The binder covers a surface of β-strands and loops on a DUF1905 domain-containing protein from Actinomycetota, where exposed aromatic side chains lie beside polar and basic ones. The binder is a nanobody that meets this surface with its three complementarity-determining regions (CDRs) and part of its framework.

Target sequence: MSAVYSFDSELWEWTSKTSWFFLDVPESDADDIEERFGRSAAGFGSVRVEVTIGSSTWQTSIFPSKEKETYVLPVKKAIRTAEQLVAGSVARVELTVIID

Starting nanobody sequence: QVQLVESGGGLVQPGGSLRLSCAASGFNFEEYPNYWVRQAPGKGPEWLSHMFTFFDETKYTDSVKGRFTISRDNAKNTLYLQMNSLKPDDTAVYYCVAIYAYDINKEYWGQGTQVTVSS

Co-folded model of the target and the binder:
């Protein structure tokens, strides 16, 4: 049984030696995901997901972040390029939890 | 292109210590979630510890918390597991794992290093 979440989120950039780009999962969806799936056997609280933005679909993980108090979703460059996303862009996200 | 090579395993008496190393090539450890995983004969994999510099968080499973310490030397692109107070139940093959945060289909494992805790 798959669980699907849909939301809009603003892409933000985290900079160190390299830049990472993330979308925040809304707190209500994150709470539901944590309650239902937060006890996976691997990943130490990360949750494996399939994500669709626009015409792009790929598989990644969402990671719990103390700073953001929610899960964060990394968005790779190929997706950002294909969907013309930059920091500050709002993306419509469809997120499906992958159940092993 | 991507390669993880573990070393430092061996035979040790109960109560002893070992330090495992995992040298990475083809990518930078600091940009990936890193893990130590062990597998004892006839058992499934046990994910022991996690490090991802992105959030400055390290995590441990209860069975090793307080005894094992994950660390990383970014200049040497090497992940470490310091194992203290070893017990016979710690006997297993230990694997270094890196998962590409952007694409979970890019999961990389080393070949493993054997740790045997026996008197």
């Amino acid at each position: 049984m798959s669980a699907v979440y849909s939301f809009d989120s603003e892409l933000w950039e985290w900079t160190s030696k390299t830049s990472w780009f993330f979308l925040d999962v809304p707190e209500s969806d994150a709470d539901d995901i944590e309650e239902r799936f937060g006890r996976s056997a691997a990943g130490f609280g990360s949750v494996r997901v399939e994500v669709t933005i626009g015409s792009s679909t790929w598989q990644t993980s969402i990671f719990p972040s103390k700073e953001k108090e929610t899960y964060v979703l990394p968005v790779k460059k190929a997706i950002r390029t294909a969907e013309q996303l930059v920091a500050g862009s709002v993306a419509r996200v469809e997120l499906t939890v992958i159940i092993d | 292109q991507v390669q993880l090579v573990e070393s430092g395993g061996g035979l040790v008496q109960p109560g002893g210590s070992l330090r495992l190393s995992c040298a990475a090539s083809g990518f930078n450890f600091e940009e990936y979630p890193n893990y130590w995983v062990r597998q004892a004969p006839g058992k499934g994999p046990e994910w022991l510890s996690h490090m991802f510099t992105f959030f400055d968080e390290t995590k441990y499973t209860d069975s090793v918390k307080g005894r094992f310490t994950i660390s990383r030397d970014n200049a040497k692109n090497t992940l470490y597991l310091q194992m203290n107070s070893l017990k016979p139940d710690d006997t297993a093959v230990y694997y270094c794992v890196a998962i590409y945060a952007y694409d979970i289909n890019k999961e990389y494992w080393g070949q493993g290093t054997q740790v045997t805790v026996s008197s």

All structures and changes in binding described here are computed, and none is measured. Residues are numbered sequentially along each chain, not by an antibody scheme. Each mutant is built from and compared with the parent sequence, meaning the best design so far.

The predicted effect of F54Y and K59H, both in CDR2, is weaker binding. In the parent, binder Phe54 lies against target Trp14, Trp20 and Phe22, while binder Lys59 hydrogen-bonds to the backbone of target Phe44. The mutant cannot be placed reliably. A hydroxyl may be unwelcome among these rings, or histidine may be too short to replace lysine.

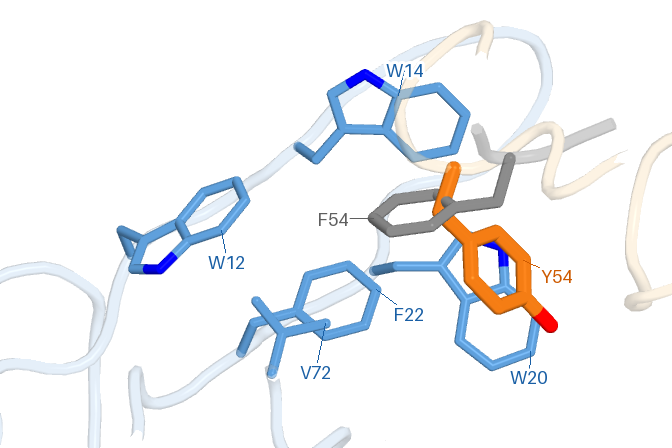
F54Y is shown with Trp12, Trp14, Trp20, Phe22 and Val72, with the old side chain gray, the new one orange and target residues blue. Here and below, any dashes link polar atoms that lie close in one sampled model; a bond that most other predictions lack is treated as absent in the text.

Set against the parent sequence, the mutant with D56N in CDR2 and I104F in CDR3 is predicted to bind better. Binder Phe104 keeps isoleucine's contacts with target Arg48, Gln59 and Thr60 and trades Ser61 for Ile98, and the backbone of binder Tyr102 gains a hydrogen bond to target Thr60. A broad ring plausibly covers this patch better. Position 56 makes no lasting contact before or after, although losing its charge could matter. Both changes are carried forward.

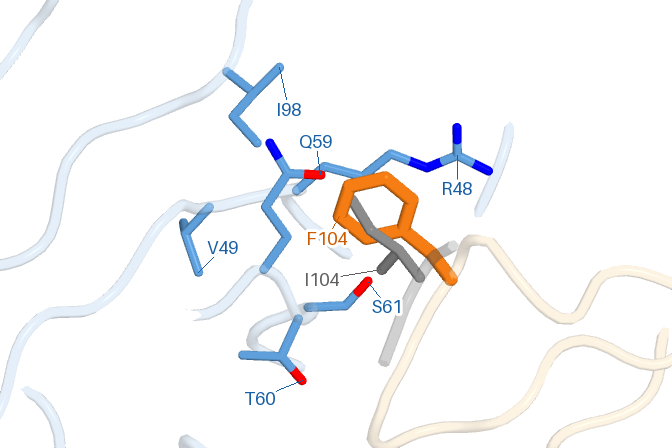
I104F is shown with target Arg48, Gln59, Thr60, Ser61 and Ile98.

The binder is next changed by T53K in CDR2 and I99Y in CDR3, and the computed result is impaired binding. Both positions previously only grazed the target. Lys53 now rests on target Trp14 and Tyr99 on target Phe63, but binder Ala101 loses its contact with target Trp20 and its backbone bond to Thr60. The added bulk may displace CDR3.

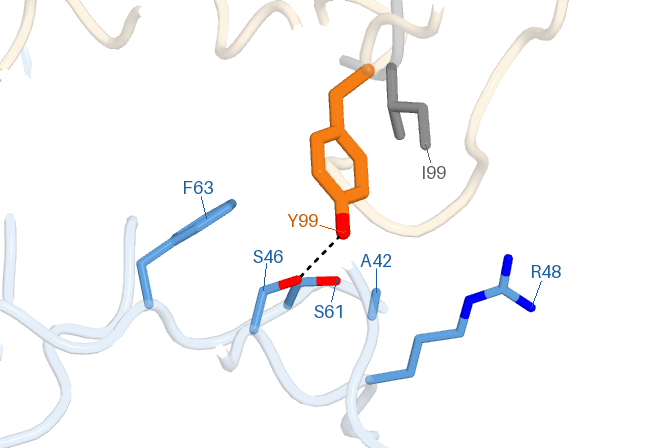
I99Y is shown with target Ser46, Arg48, Ser61 and Phe63.

With E31D in CDR1 and F104I, predicted binding comes out weaker than for the parent sequence. Binder Asp31 forms a hydrogen bond to target Thr18, which glutamate only brushed. Ile104, however, gives up target Thr60 and Ile98, and binder Tyr102 loses its backbone bond to Thr60. This fits a preference for the ring at 104, without isolating it.

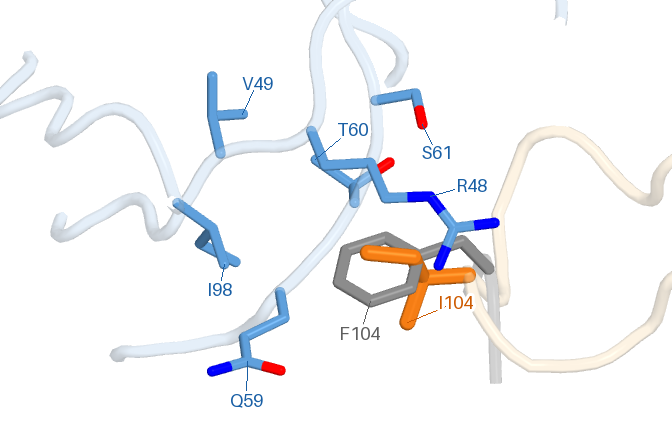
F104I is shown with target Arg48, Gln59, Thr60 and Ile98.

After T53V and E57R in CDR2, modelled binding deteriorates. Valine, like threonine, hardly reaches target Trp14. Binder Glu57 lay against target Lys66 and hydrogen-bonded to its backbone, whereas Arg57 only skims Ser65 and Lys66. Placing a positive charge beside a lysine is a plausible cost.

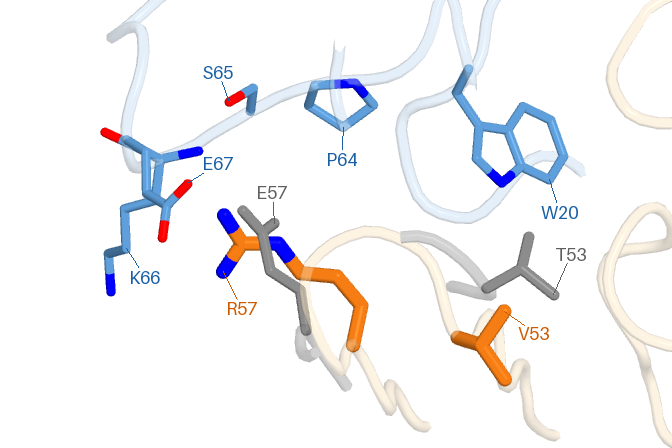
E57R and T53V are shown with target Trp20, Pro64, Ser65, Lys66 and Glu67.

The next mutant carries E57W and the CDR3 change A101Y, and is expected to be a looser binder than the parent. Binder Trp57 rests on target Pro64 and Ser65 but forfeits the bond to Lys66. Binder Tyr101 merely repeats alanine's contacts with target Trp20, Phe63 and Thr60, so the larger rings seem to offer little for the polar contact lost.

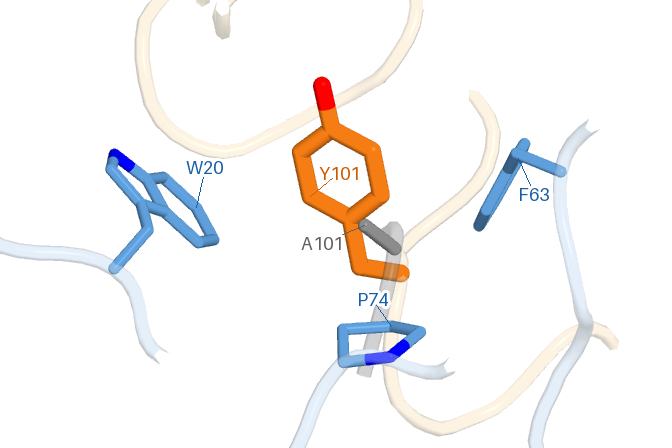
A101Y is shown with target Trp20, Phe63 and Pro74.

A101L and D103S, both in CDR3, are predicted to weaken binding. Binder Leu101 keeps alanine's contacts and adds target Pro74, while position 103 stays at the fringe of target Gln59 and Thr60. The contacts do not explain the decline.

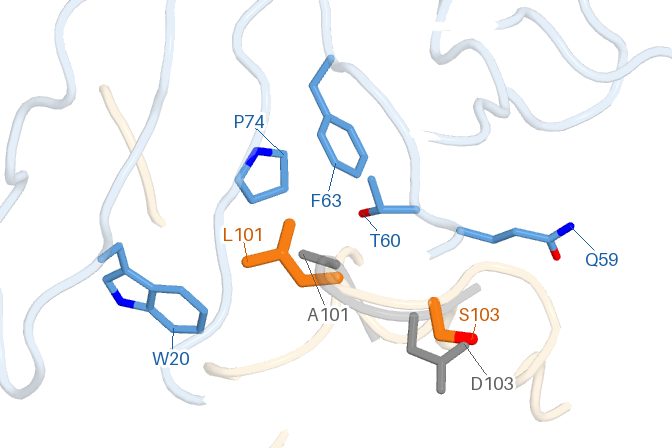
A101L and D103S are shown with target Trp20, Gln59, Thr60, Phe63 and Pro74.

Compared with the parent, the mutant with F54L and the CDR3 change Y102P is predicted to bind far worse. Binder Phe54 sat among target Trp14, Trp20, Phe22 and Phe63, and binder Tyr102 spanned target Trp20, Pro74, Val75 and Lys76. No dependable arrangement emerges for the mutant. Both rings are removed, and proline also lacks a backbone NH, so several causes are possible.

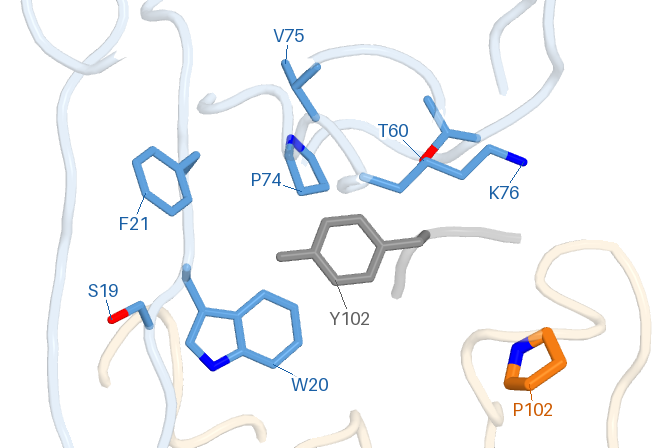
Y102P, laid onto the parent's pose, is shown with target Trp20, Phe21, Thr60, Pro74, Val75 and Lys76.

When the binder receives T53M and F104D, a loss of binding follows in the model. Binder Met53 reaches target Trp20, but Asp104 abandons the phenylalanine's patch and only grazes target Trp58, Gln59 and Lys76. Binder Tyr102 again loses its bond to target Thr60. A small carboxylate seems a poor substitute for the ring, even with basic residues nearby.

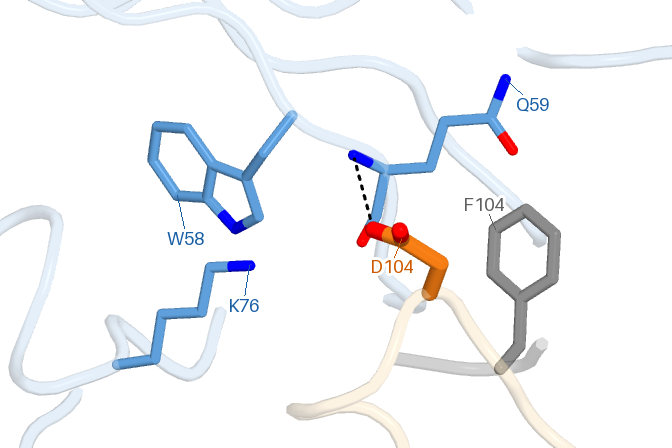
F104D is shown with target Trp58, Gln59 and Lys76, the old binder laid onto the new pose.

With F54I and Y102I, computed binding comes out far weaker than for the parent, and the binder's position is uncertain. Isoleucine is hydrophobic but branched, and probably cannot reproduce the flat contact that binder Phe54 makes with the target's aromatic cluster or that binder Tyr102 makes across target Trp20 and Pro74.

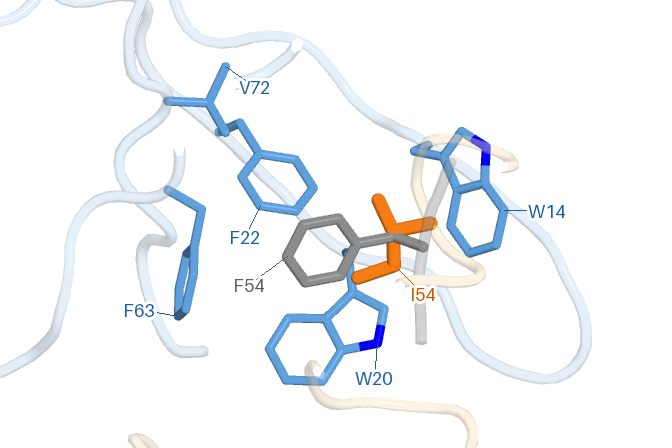
F54I is shown with target Trp14, Trp20, Phe22, Phe63 and Val72.

After F55S in CDR2 and A101P, predicted binding improves greatly. Binder Phe55 leaned on target Phe22, Ser65 and Val72. Ser55 instead hydrogen-bonds to the backbone of target Pro64, while its own backbone bonds to Ser65 and to the backbone of Lys66 and Glu67. The small residue apparently lets CDR2 draw close enough for main-chain pairing. Binder Pro101 retains target Trp20, loses Phe63 and the Thr60 bond, and may stiffen CDR3. In CDR1, Asn28 gains contact with target Lys17, and Glu31 with target Trp14 and Ser16. The credit cannot be divided, and both changes enter the parent sequence.

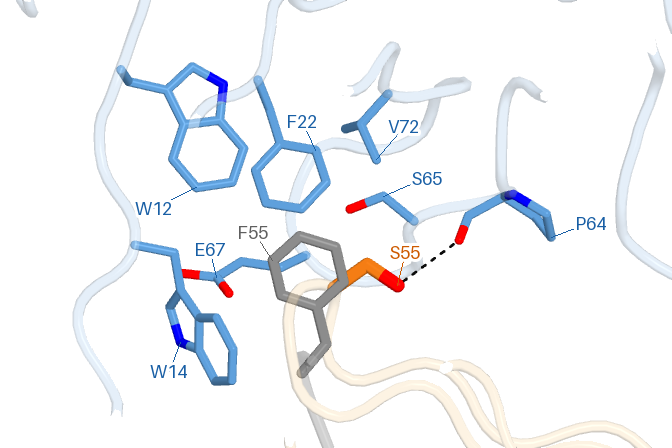
F55S is shown with target Phe22, Pro64, Ser65, Glu67 and Val72.

The mutant evaluated next has F54W and Y102V, and is modelled as a far looser binder, with no trustworthy placement. Tryptophan may be too large for the space binder Phe54 fills between target Trp14, Phe22, Phe63 and Val72. Valine has neither the reach of binder Tyr102 nor a polar group to replace its hydrogen bond to the backbone of target Phe21.

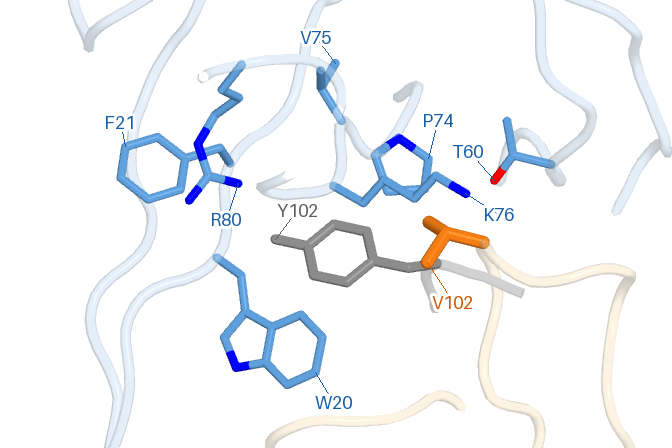
Y102V, laid onto the parent's pose, is shown with target Trp20, Phe21, Pro74, Val75 and Lys76.

The expected effect of N28T in CDR1 and S55F is much weaker binding. Binder Thr28 retains little of asparagine's contact with target Lys17. The restored Phe55 meets target Trp12, Phe22, Ser65 and Val72, but serine's hydrogen bonds vanish, and binder Glu31 loses its contact with target Trp14 and its bond to Trp20. Because Pro101 is still present, this points toward Ser55 as a source of the earlier gain, though N28T confounds the comparison.

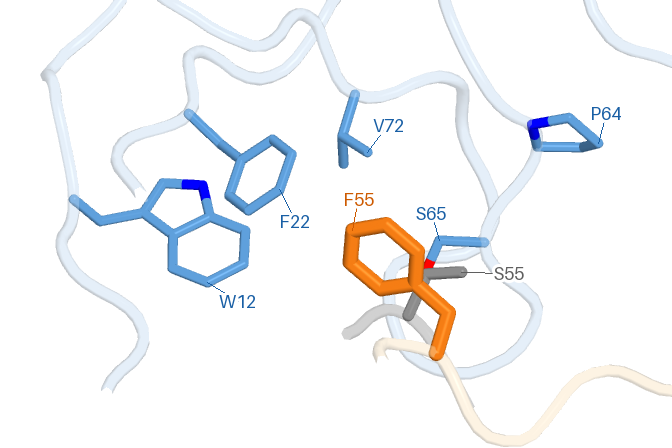
S55F is shown with target Trp12, Phe22, Pro64, Ser65 and Val72.

Relative to the parent, E57R with F104I gives far worse predicted binding. The changes remove binder Glu57, which bonds to the backbone of target Lys66, and the ring covering target Arg48, Gln59 and Thr60. The new contacts are unknown because the complex is poorly defined, but each change has also appeared in an earlier unfavorable pair.

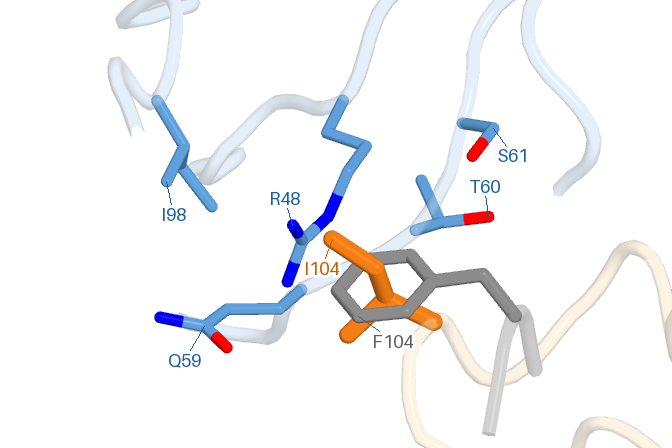
F104I is shown with target Arg48, Gln59, Thr60, Ser61 and Ile98.

The binder is changed by F52V and T53R in CDR2, and severe impairment is expected. In the parent, binder Phe52 lies on target Phe63 and Pro64, and binder Thr53 on target Trp14. The mutant has no convincing binding geometry. Valine may leave a gap, and arginine may crowd the tryptophan.

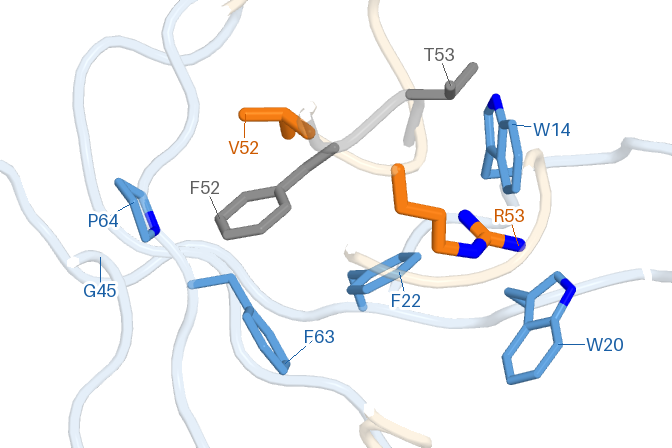
T53R and F52V, laid onto the parent's pose, are shown with target Trp14, Trp20, Phe63 and Pro64.

With E31D and Y102H, modelled binding comes out far weaker, and the orientation is again unresolved. Binder Glu31 now hydrogen-bonds to target Thr18 and Trp20 and to the backbone of Lys17 and Thr18, a network that aspartate may be too short to span. Histidine keeps a ring at binder position 102, but a smaller and more polar one. Either change could be responsible.

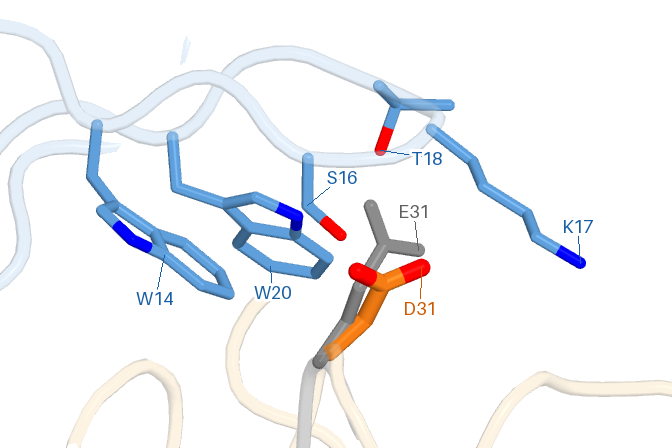
E31D, laid onto the parent's pose, is shown with target Trp14, Ser16, Lys17, Thr18 and Trp20.

The best design overall carries F55S, D56N, A101P and I104F. It is predicted to bind far better than the starting nanobody, and its interface is modelled with moderate confidence.

Final sequence: QVQLVESGGGLVQPGGSLRLSCAASGFNFEEYPNYWVRQAPGKGPEWLSHMFTFSNETKYTDSVKGRFTISRDNAKNTLYLQMNSLKPDDTAVYYCVAIYPYDFNKEYWGQGTQVTVSS

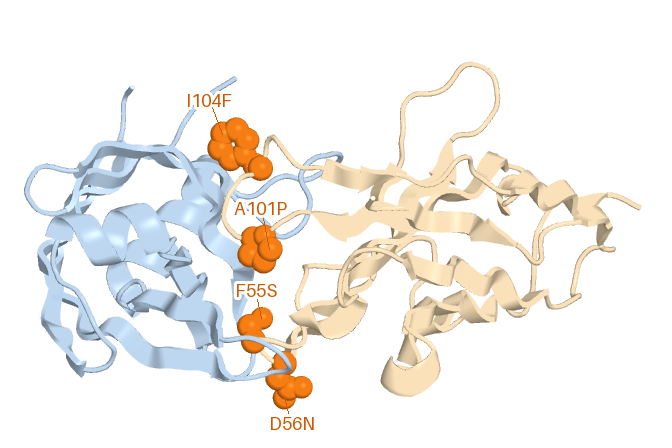
The final complex is shown with the target pale blue, the binder pale orange and side chains that differ from the start as orange spheres.

For this target, the predictions favor flat aromatic side chains over the central surface: binder Phe52 on target Phe63 and Pro64, Phe54 among target Trp14, Phe22, Phe63 and Val72, Tyr102 across target Trp20 and Pro74 to Lys76, and Phe104 over target Arg48, Gln59 and Thr60. Compact residues suit the binder positions beside them, namely Thr53, Ser55 and Pro101. At the edges, the models favor hydrogen bonds, with Ser55 and Glu57 engaging the target stretch from Pro64 to Glu67, and Glu31 reaching target Lys17, Thr18 and Trp20.

The predictions disfavor replacing those four aromatic residues, adding bulk at binder positions 53, 55 or 99, and exchanging Glu57 for a basic or aromatic residue. Since every mutant carries two changes, these preferences are inferences, best supported where a position was varied repeatedly.